# Minibinder design against ribosomal protein uS8

The target is bacterial small ribosomal subunit protein uS8.

Target sequence: MMVKDPISNFIVKLLNAGKAGKPTVLMSYSKHVAAIAEVLQKEGFLASVERKGKKPAKHLEVVIAFNEQKQSKINGVDRISKPSRRVYEQSKHLHPVMNGLGRLILSTPRGIMTDRTARKERVGGELLFKIW

Starting binder: MEELIKKYKFTPEKRKLFYKFKKDLVKLKKAGGSLKDIMKVGKKYQKEAYKLMDNDQIYAFYDMGLEAIQ

Co-folded model of the target and the binder:
């Protein structure tokens, strides 16, 4: 891809590592990806999120959550808004992802949040990706 | 059911649909159904739920149904 998309790189790495049974994913640190990872941990897709290393070589270490059958809690991802084509939506127009089994992750003026939080706070934003 | 009536003002028709959805989910859980099976049950009710309900009610419909099998 000619256009950089750190979010796509992150969520694809999570999906692929989960499919391979590899719980730990290392990323170059960025505040934006770290904020996304924290929301994914809060929602139960990631078991932990840790910042490691010193400037300028900071890393983000995330651990994928697995169920009792040793299967990744991340079953799929779908990138919505891309650098080449941004997608925005009002909170009142959001619909459940995978009939409630998944989450939509948004970037809003109040930060990175799920569709559930965005509807509760009545804020819209950029539709980053769906995860389930 | 009380929350759906009070907070989300589910009419009798909406409550009947939710009861059918919940019953199917509980039956599936007892049978050891997979995530894909749960998604199929959700899809079965999607068209009718979206026809009868606003977005707040649709979120409550699915969230409370899934909560019942956790």
């Amino acid at each position: 891809m000619m256009v950089k998309d750190p979010i796509s790189n992150f969520i694809v790495k999570l999906l692929n590592a989960g499919k391979a049974g590899k719980p730990t994913v290392l990323m170059s640190y960025s505040k934006h990806v770290a904020a996304i990872a924290e929301v994914l941990q809060k929602e139960g897709f990631l078991a932990s999120v840790e910042r490691k290393g010193k400037k300028p070589a900071k890393h983000l270490e995330v651990v994928i959550a697995f169920n009792e059958q040793k299967q990744s809690k991340i079953n799929g991802v779908d990138r919505i808004s891309k650098p080449s084509r941004r997608v925005y939506e009002q909170s009142k127009h959001l619909h459940p992802v995978m009939n409630g089994l998944g989450r939509l992750i948004l970037s809003t003026p109040r930060g990175i949040m799920t569709d559930r939080t965005a509807r509760k706070e009545r804020v819209g934003g950029e539709l980053l990706f769906k995860i389930w | 059911m009380e929350e759906l009536i009070k907070k989300y003002k589910f009419t009798p028709e909406k409550r009947k649909l939710f009861y059918k959805f919940k019953k199917d989910l509980v039956k599936l859980k007892k049978a050891g159904g997979s995530l894909k099976d749960i998604m199929k049950v959700g899809k079965k009710y999607q068209k009718e739920a979206y026809k009868l309900m606003d977005n707040d009610q649709i979120y409550a419909f699915y969230d409370m149904g899934l909560e019942a099998i956790q």

All structures and binding effects here are computed predictions, not experimental measurements.

## Binder helices 2 and 4

The first candidate carries Tyr59→Ile, and the predicted result is a large setback. In binder helix 4, Tyr59 lies against target Leu94, His95, Pro96, Asp115, Arg116 and Arg119, and hydrogen-bonds to Asp115 and the His95 backbone. Isoleucine has neither the ring nor the hydroxyl, and the binder no longer docks in a reliable position.

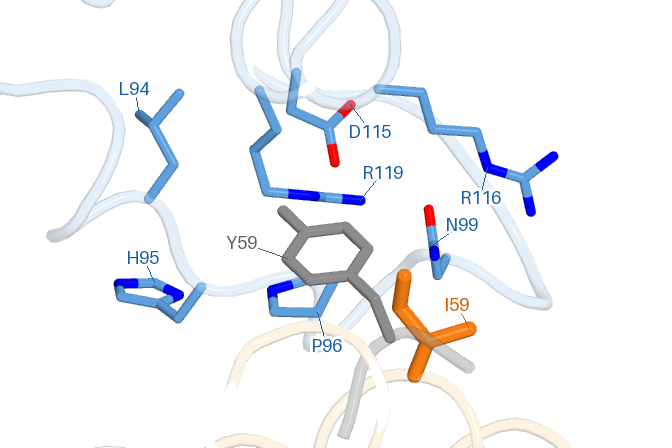
Tyr59→Ile near target His95, Pro96, Asp115 and Arg119, with the old side chain gray, the new one orange and target residues blue. Throughout, dashed lines are the polar contacts of just the one model drawn; the text counts only contacts that most of the models share.

As a result of Phe21→Tyr, predicted affinity increases. Phe21, in helix 2, has no persistent contact with the target, whereas tyrosine just reaches target Asn99. The hydroxyl may suit that polar neighbor, though the contact is faint. This becomes the best design so far.

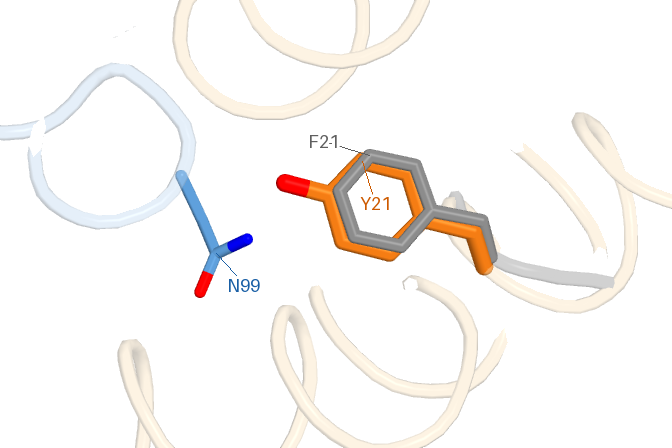
Phe21→Tyr beside target Asn99.

After Tyr59→Arg, the binder is expected to bind far more loosely. No dependable docking replaces the tyrosine's packing and hydrogen bonds. Arginine could in principle pair with target Asp115, but it brings positive charge toward target Arg116 and Arg119.

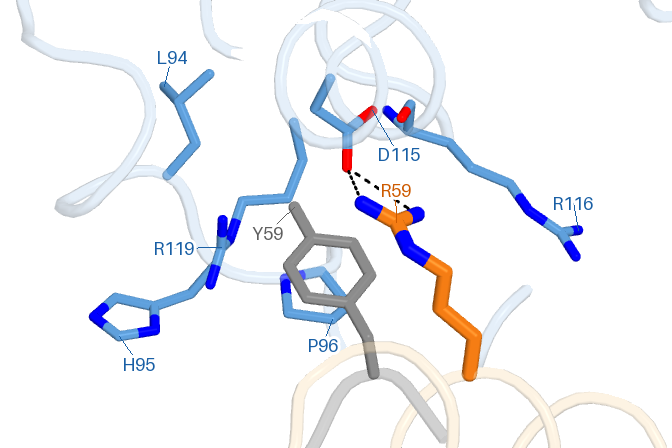
Tyr59→Arg near target His95, Asp115, Arg116 and Arg119.

For Tyr21→Leu, the prediction is a large setback. The light touch on target Asn99 disappears, which hardly explains so steep a fall. Phenylalanine and tyrosine share an aromatic ring that may support the binder's own helix packing.

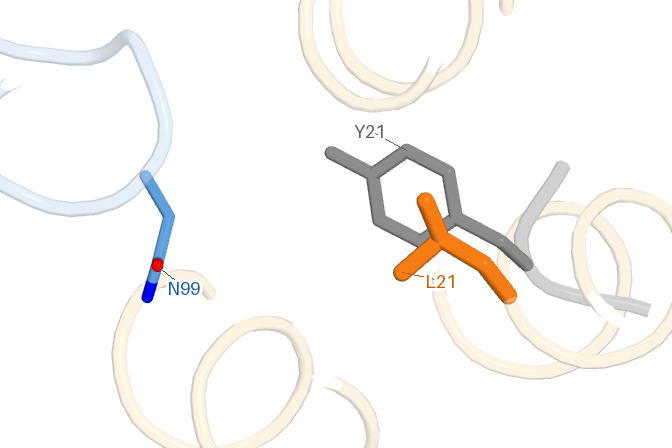
Tyr21→Leu beside target Asn99.

With Tyr59→Asp, computed affinity decreases sharply. Despite a charge that complements the target's arginines, aspartate leaves the binding arrangement uncertain. Hydrophobic, positive and negative replacements all fare badly, suggesting that the site needs tyrosine's combination of a broad ring and hydrogen bonding. Tyr59 stays.

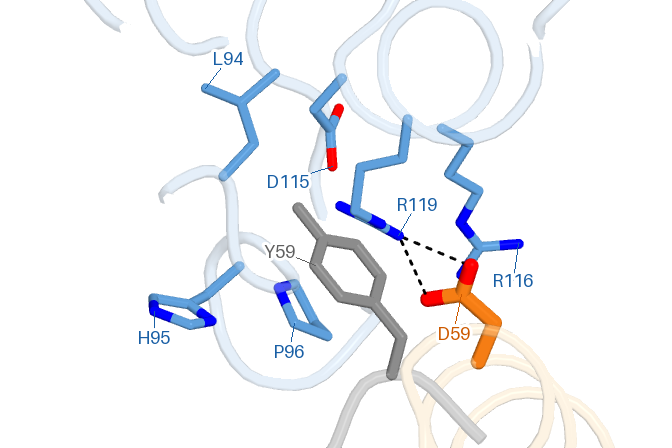
Tyr59→Asp near target His95, Asp115, Arg116 and Arg119.

## Around target Leu101

After Leu35→Ile, the binder is predicted to bind as before. Leu35, in helix 3, rests on target Asn75 and Leu101, and isoleucine only grazes them. Close packing here appears dispensable, but with no gain, leucine is kept.

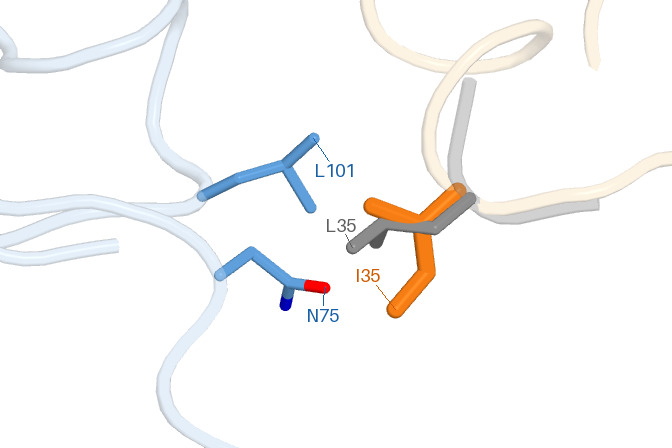
Leu35→Ile beside target Asn75 and Leu101.

Met39→His is a predicted improvement. Methionine, also in helix 3, packs against target Met98 and Leu101. Histidine keeps those contacts and adds packing and a hydrogen bond with target Asn99. Its polar ring seems well matched to a spot where hydrophobic side chains meet an amide. His39 joins Tyr21 in the best design so far.

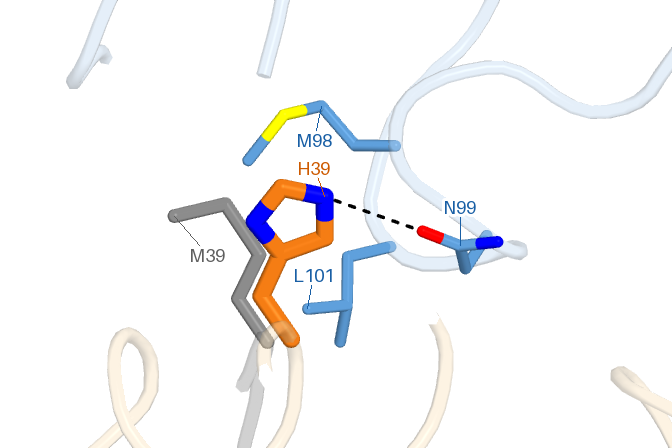
Met39→His beside target Met98, Asn99 and Leu101.

As a result of Leu66→Phe, expected affinity drops steeply. Both side chains sit on target Gly100 and Leu101 from helix 4, and binder Tyr62 even gains contact with target Pro96. The contacts do not explain the loss, although the larger, rigid ring may fit poorly against this loop. Leu66 stays.

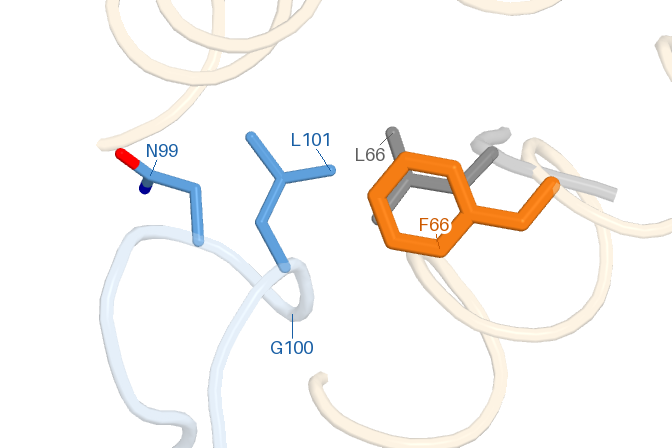
Leu66→Phe beside target Asn99, Gly100 and Leu101.

## Target His95 and Pro96

After Ile58→Gln, modelled binding is about the same. Glutamine lies against target Pro96 as isoleucine does, so this helix 4 position seems not to require a purely hydrophobic residue. Elsewhere, binder Tyr62 gains contact with Pro96 while binder Tyr50 leaves target His95. The substitution is not adopted.

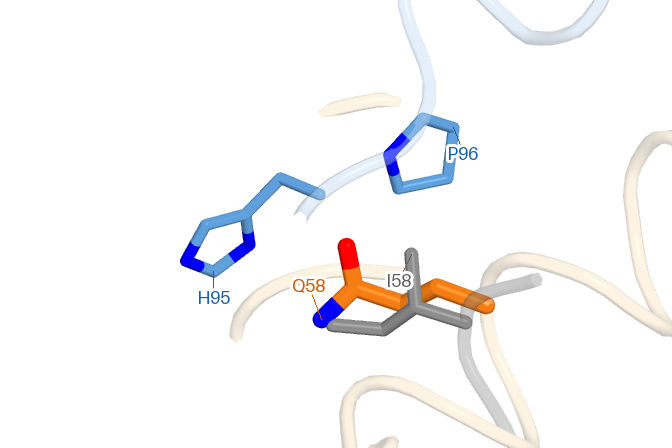
Ile58→Gln beside target His95 and Pro96.

The forecast for Tyr50→Asn is a neutral change. The shorter side chain gives up tyrosine's packing from helix 3 onto target His95, and binder Tyr62 again picks up target Pro96. Either the lost contact contributes little or the new one compensates. Tyr50 is retained.

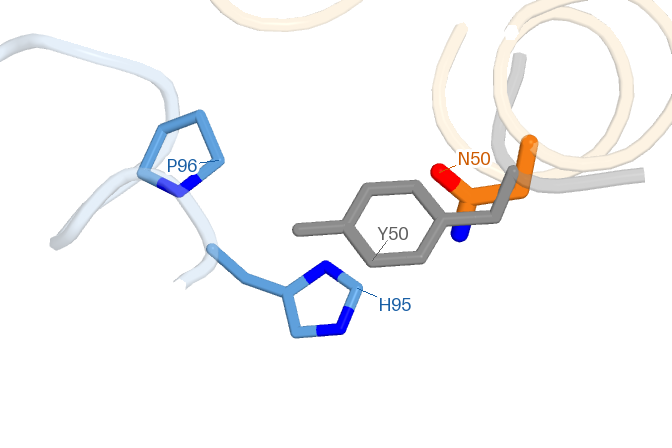
Tyr50→Asn beside target His95 and Pro96.

## Target Asn99 and Arg119

With Gln46→Phe, predicted affinity decreases greatly. In the best design so far, Gln46 of helix 3 hydrogen-bonds to target Asn99. Phenylalanine cannot make that bond and only brushes the residue, and the bond from binder Tyr62 to Asn99 also disappears. The target's amide probably needs these polar partners, and Gln46 stays.

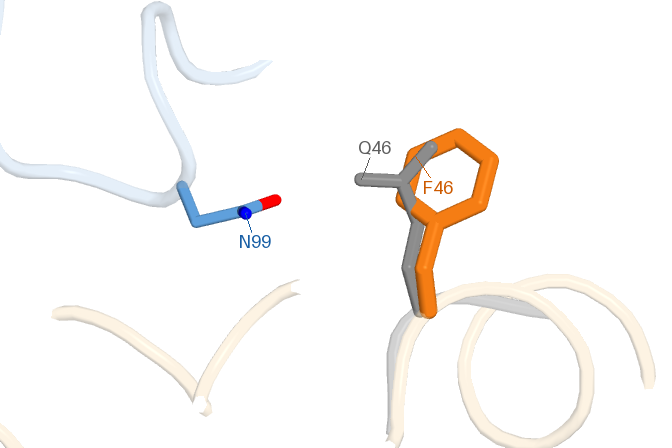
Gln46→Phe beside target Asn99.

After Lys43→Arg, the binder is expected to bind much as before. Both long, positive side chains make only glancing contact with target Asn99 from helix 3. The exchange adds no interaction and is not carried forward.

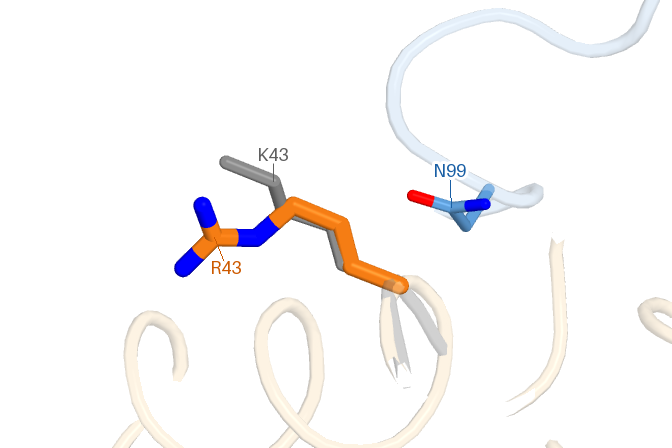
Lys43→Arg beside target Asn99.

Asp56→Trp is a predicted setback. Asp56, in helix 4, forms a salt bridge with target Arg119. Tryptophan packs against that arginine instead, which apparently does not repay the lost charge pairing. Aspartate is kept.

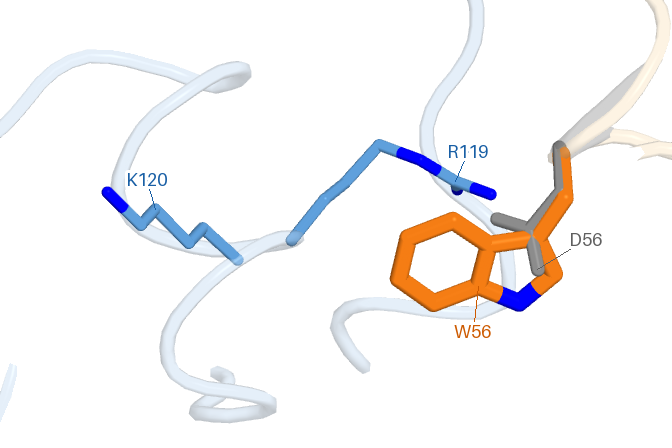
Asp56→Trp beside target Arg119 and Lys120.

As a result of Tyr62→His, modelled affinity falls sharply. Tyr62, in helix 4, packs against target Asn99 and hydrogen-bonds to it. Histidine does likewise, and adds a bond to the Asn99 backbone and contact with target Pro96. These contacts leave the decline unexplained, though the smaller, more polar ring may fill the space less well. Tyr62 stays.

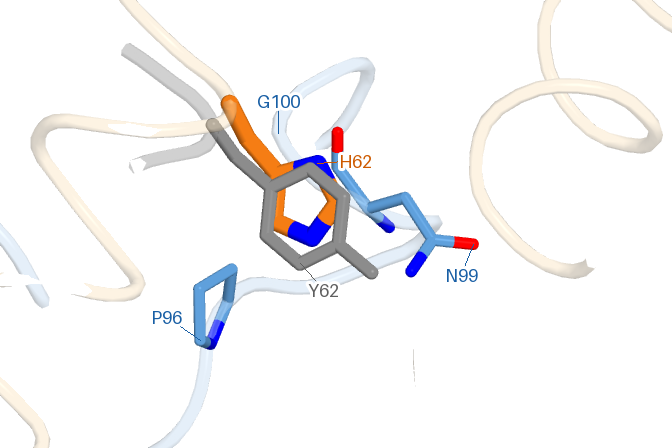
Tyr62→His beside target Pro96, Asn99 and Gly100.

After Asn55→Val, the binder is predicted to bind more tightly. Asn55, in helix 4, hydrogen-bonds to target His95 and the backbone of target Lys92 and Leu94. Valine gives up these bonds and packs against target Arg119. Meanwhile, binder Tyr50 gains a hydrogen bond to His95, binder Tyr62 meets target Pro96, and binder Tyr59 loses contact with Leu94.

The asparagine's bonds may have barely repaid the cost of shedding water, and valine may let its neighbors settle more favorably. The contact between Tyr62 and Pro96 is unlikely to be the sole cause, since it also appears in candidates that gain nothing. Val55 enters the best design so far.

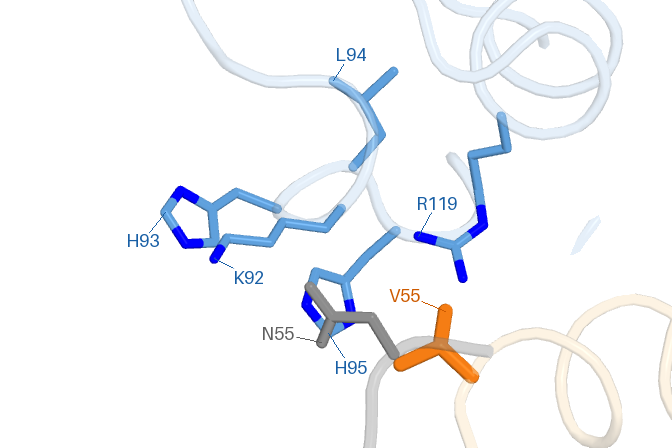
Asn55→Val near target Lys92, Leu94, His95 and Arg119.

## Binder helix 3 along target Asn99 and Leu101

Ile38→Leu is predicted to be a neutral change. Either isomer packs against target Leu101, suggesting that hydrophobic contact matters more here than branching. Isoleucine remains.

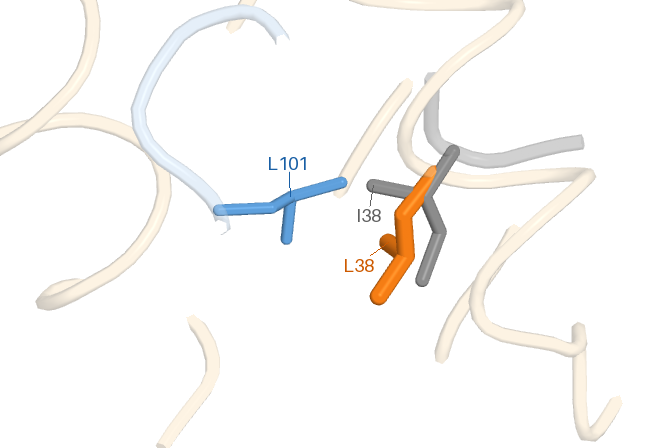
Ile38→Leu beside target Leu101.

With Lys43→Leu, expected affinity holds. Leucine sits more fully against target Asn99 than lysine does, but without evident benefit. Since lysine, arginine and leucine fare alike, neither charge nor closer packing seems important here. Lys43 is kept.

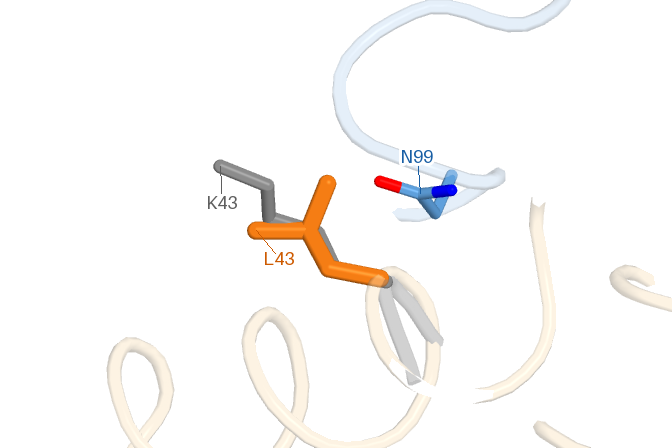
Lys43→Leu beside target Asn99.

## The resulting interface

The best design overall combines Phe21→Tyr, Met39→His and Asn55→Val. It is predicted to bind far better than the starting binder, and its interface is modelled with confidence.

Final binder: MEELIKKYKFTPEKRKLFYKYKKDLVKLKKAGGSLKDIHKVGKKYQKEAYKLMDVDQIYAFYDMGLEAIQ

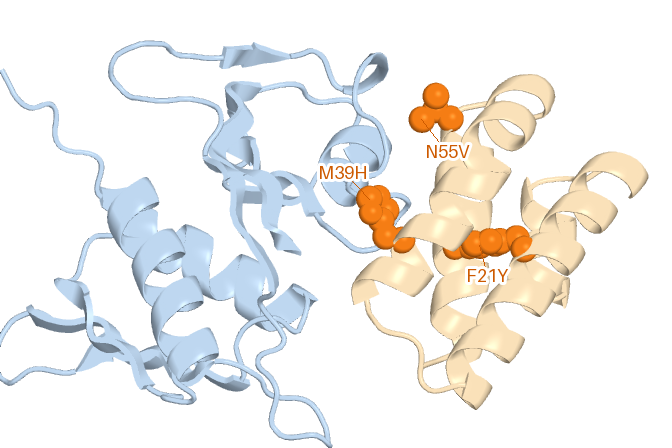
The final complex, with the target pale blue, the binder pale orange and the side chains that differ from the start as orange spheres.

## What uS8 wants from a binder

The predictions favor a tyrosine at binder position 59, bridging the target's His95–Pro96 loop and the helix bearing Asp115, Arg116 and Arg119. Nearby they favor valine over asparagine at 55, and aspartate at 56 to pair with target Arg119. Binder Asp63 makes a similar salt bridge with target Arg116, though its contribution is untested.

Around target Asn99, they favor side chains that can hydrogen-bond: binder His39, Gln46 and Tyr62, with Tyr21 at the margin. Target Gly100 and Leu101 suit binder Leu66, and Leu101 accepts either leucine or isoleucine at binder positions 35 and 38. Positions 43, 50 and 58 tolerate the replacements tried.

The predictions argue against replacing Tyr59, putting leucine at 21 or histidine at 62, and introducing bulky aromatic rings at 46, 56 or 66. Extra hydrogen bonds alone are no guide to predicted affinity: His62 adds bonding and fares much worse, while Val55 gives up its position's bonds and fares better.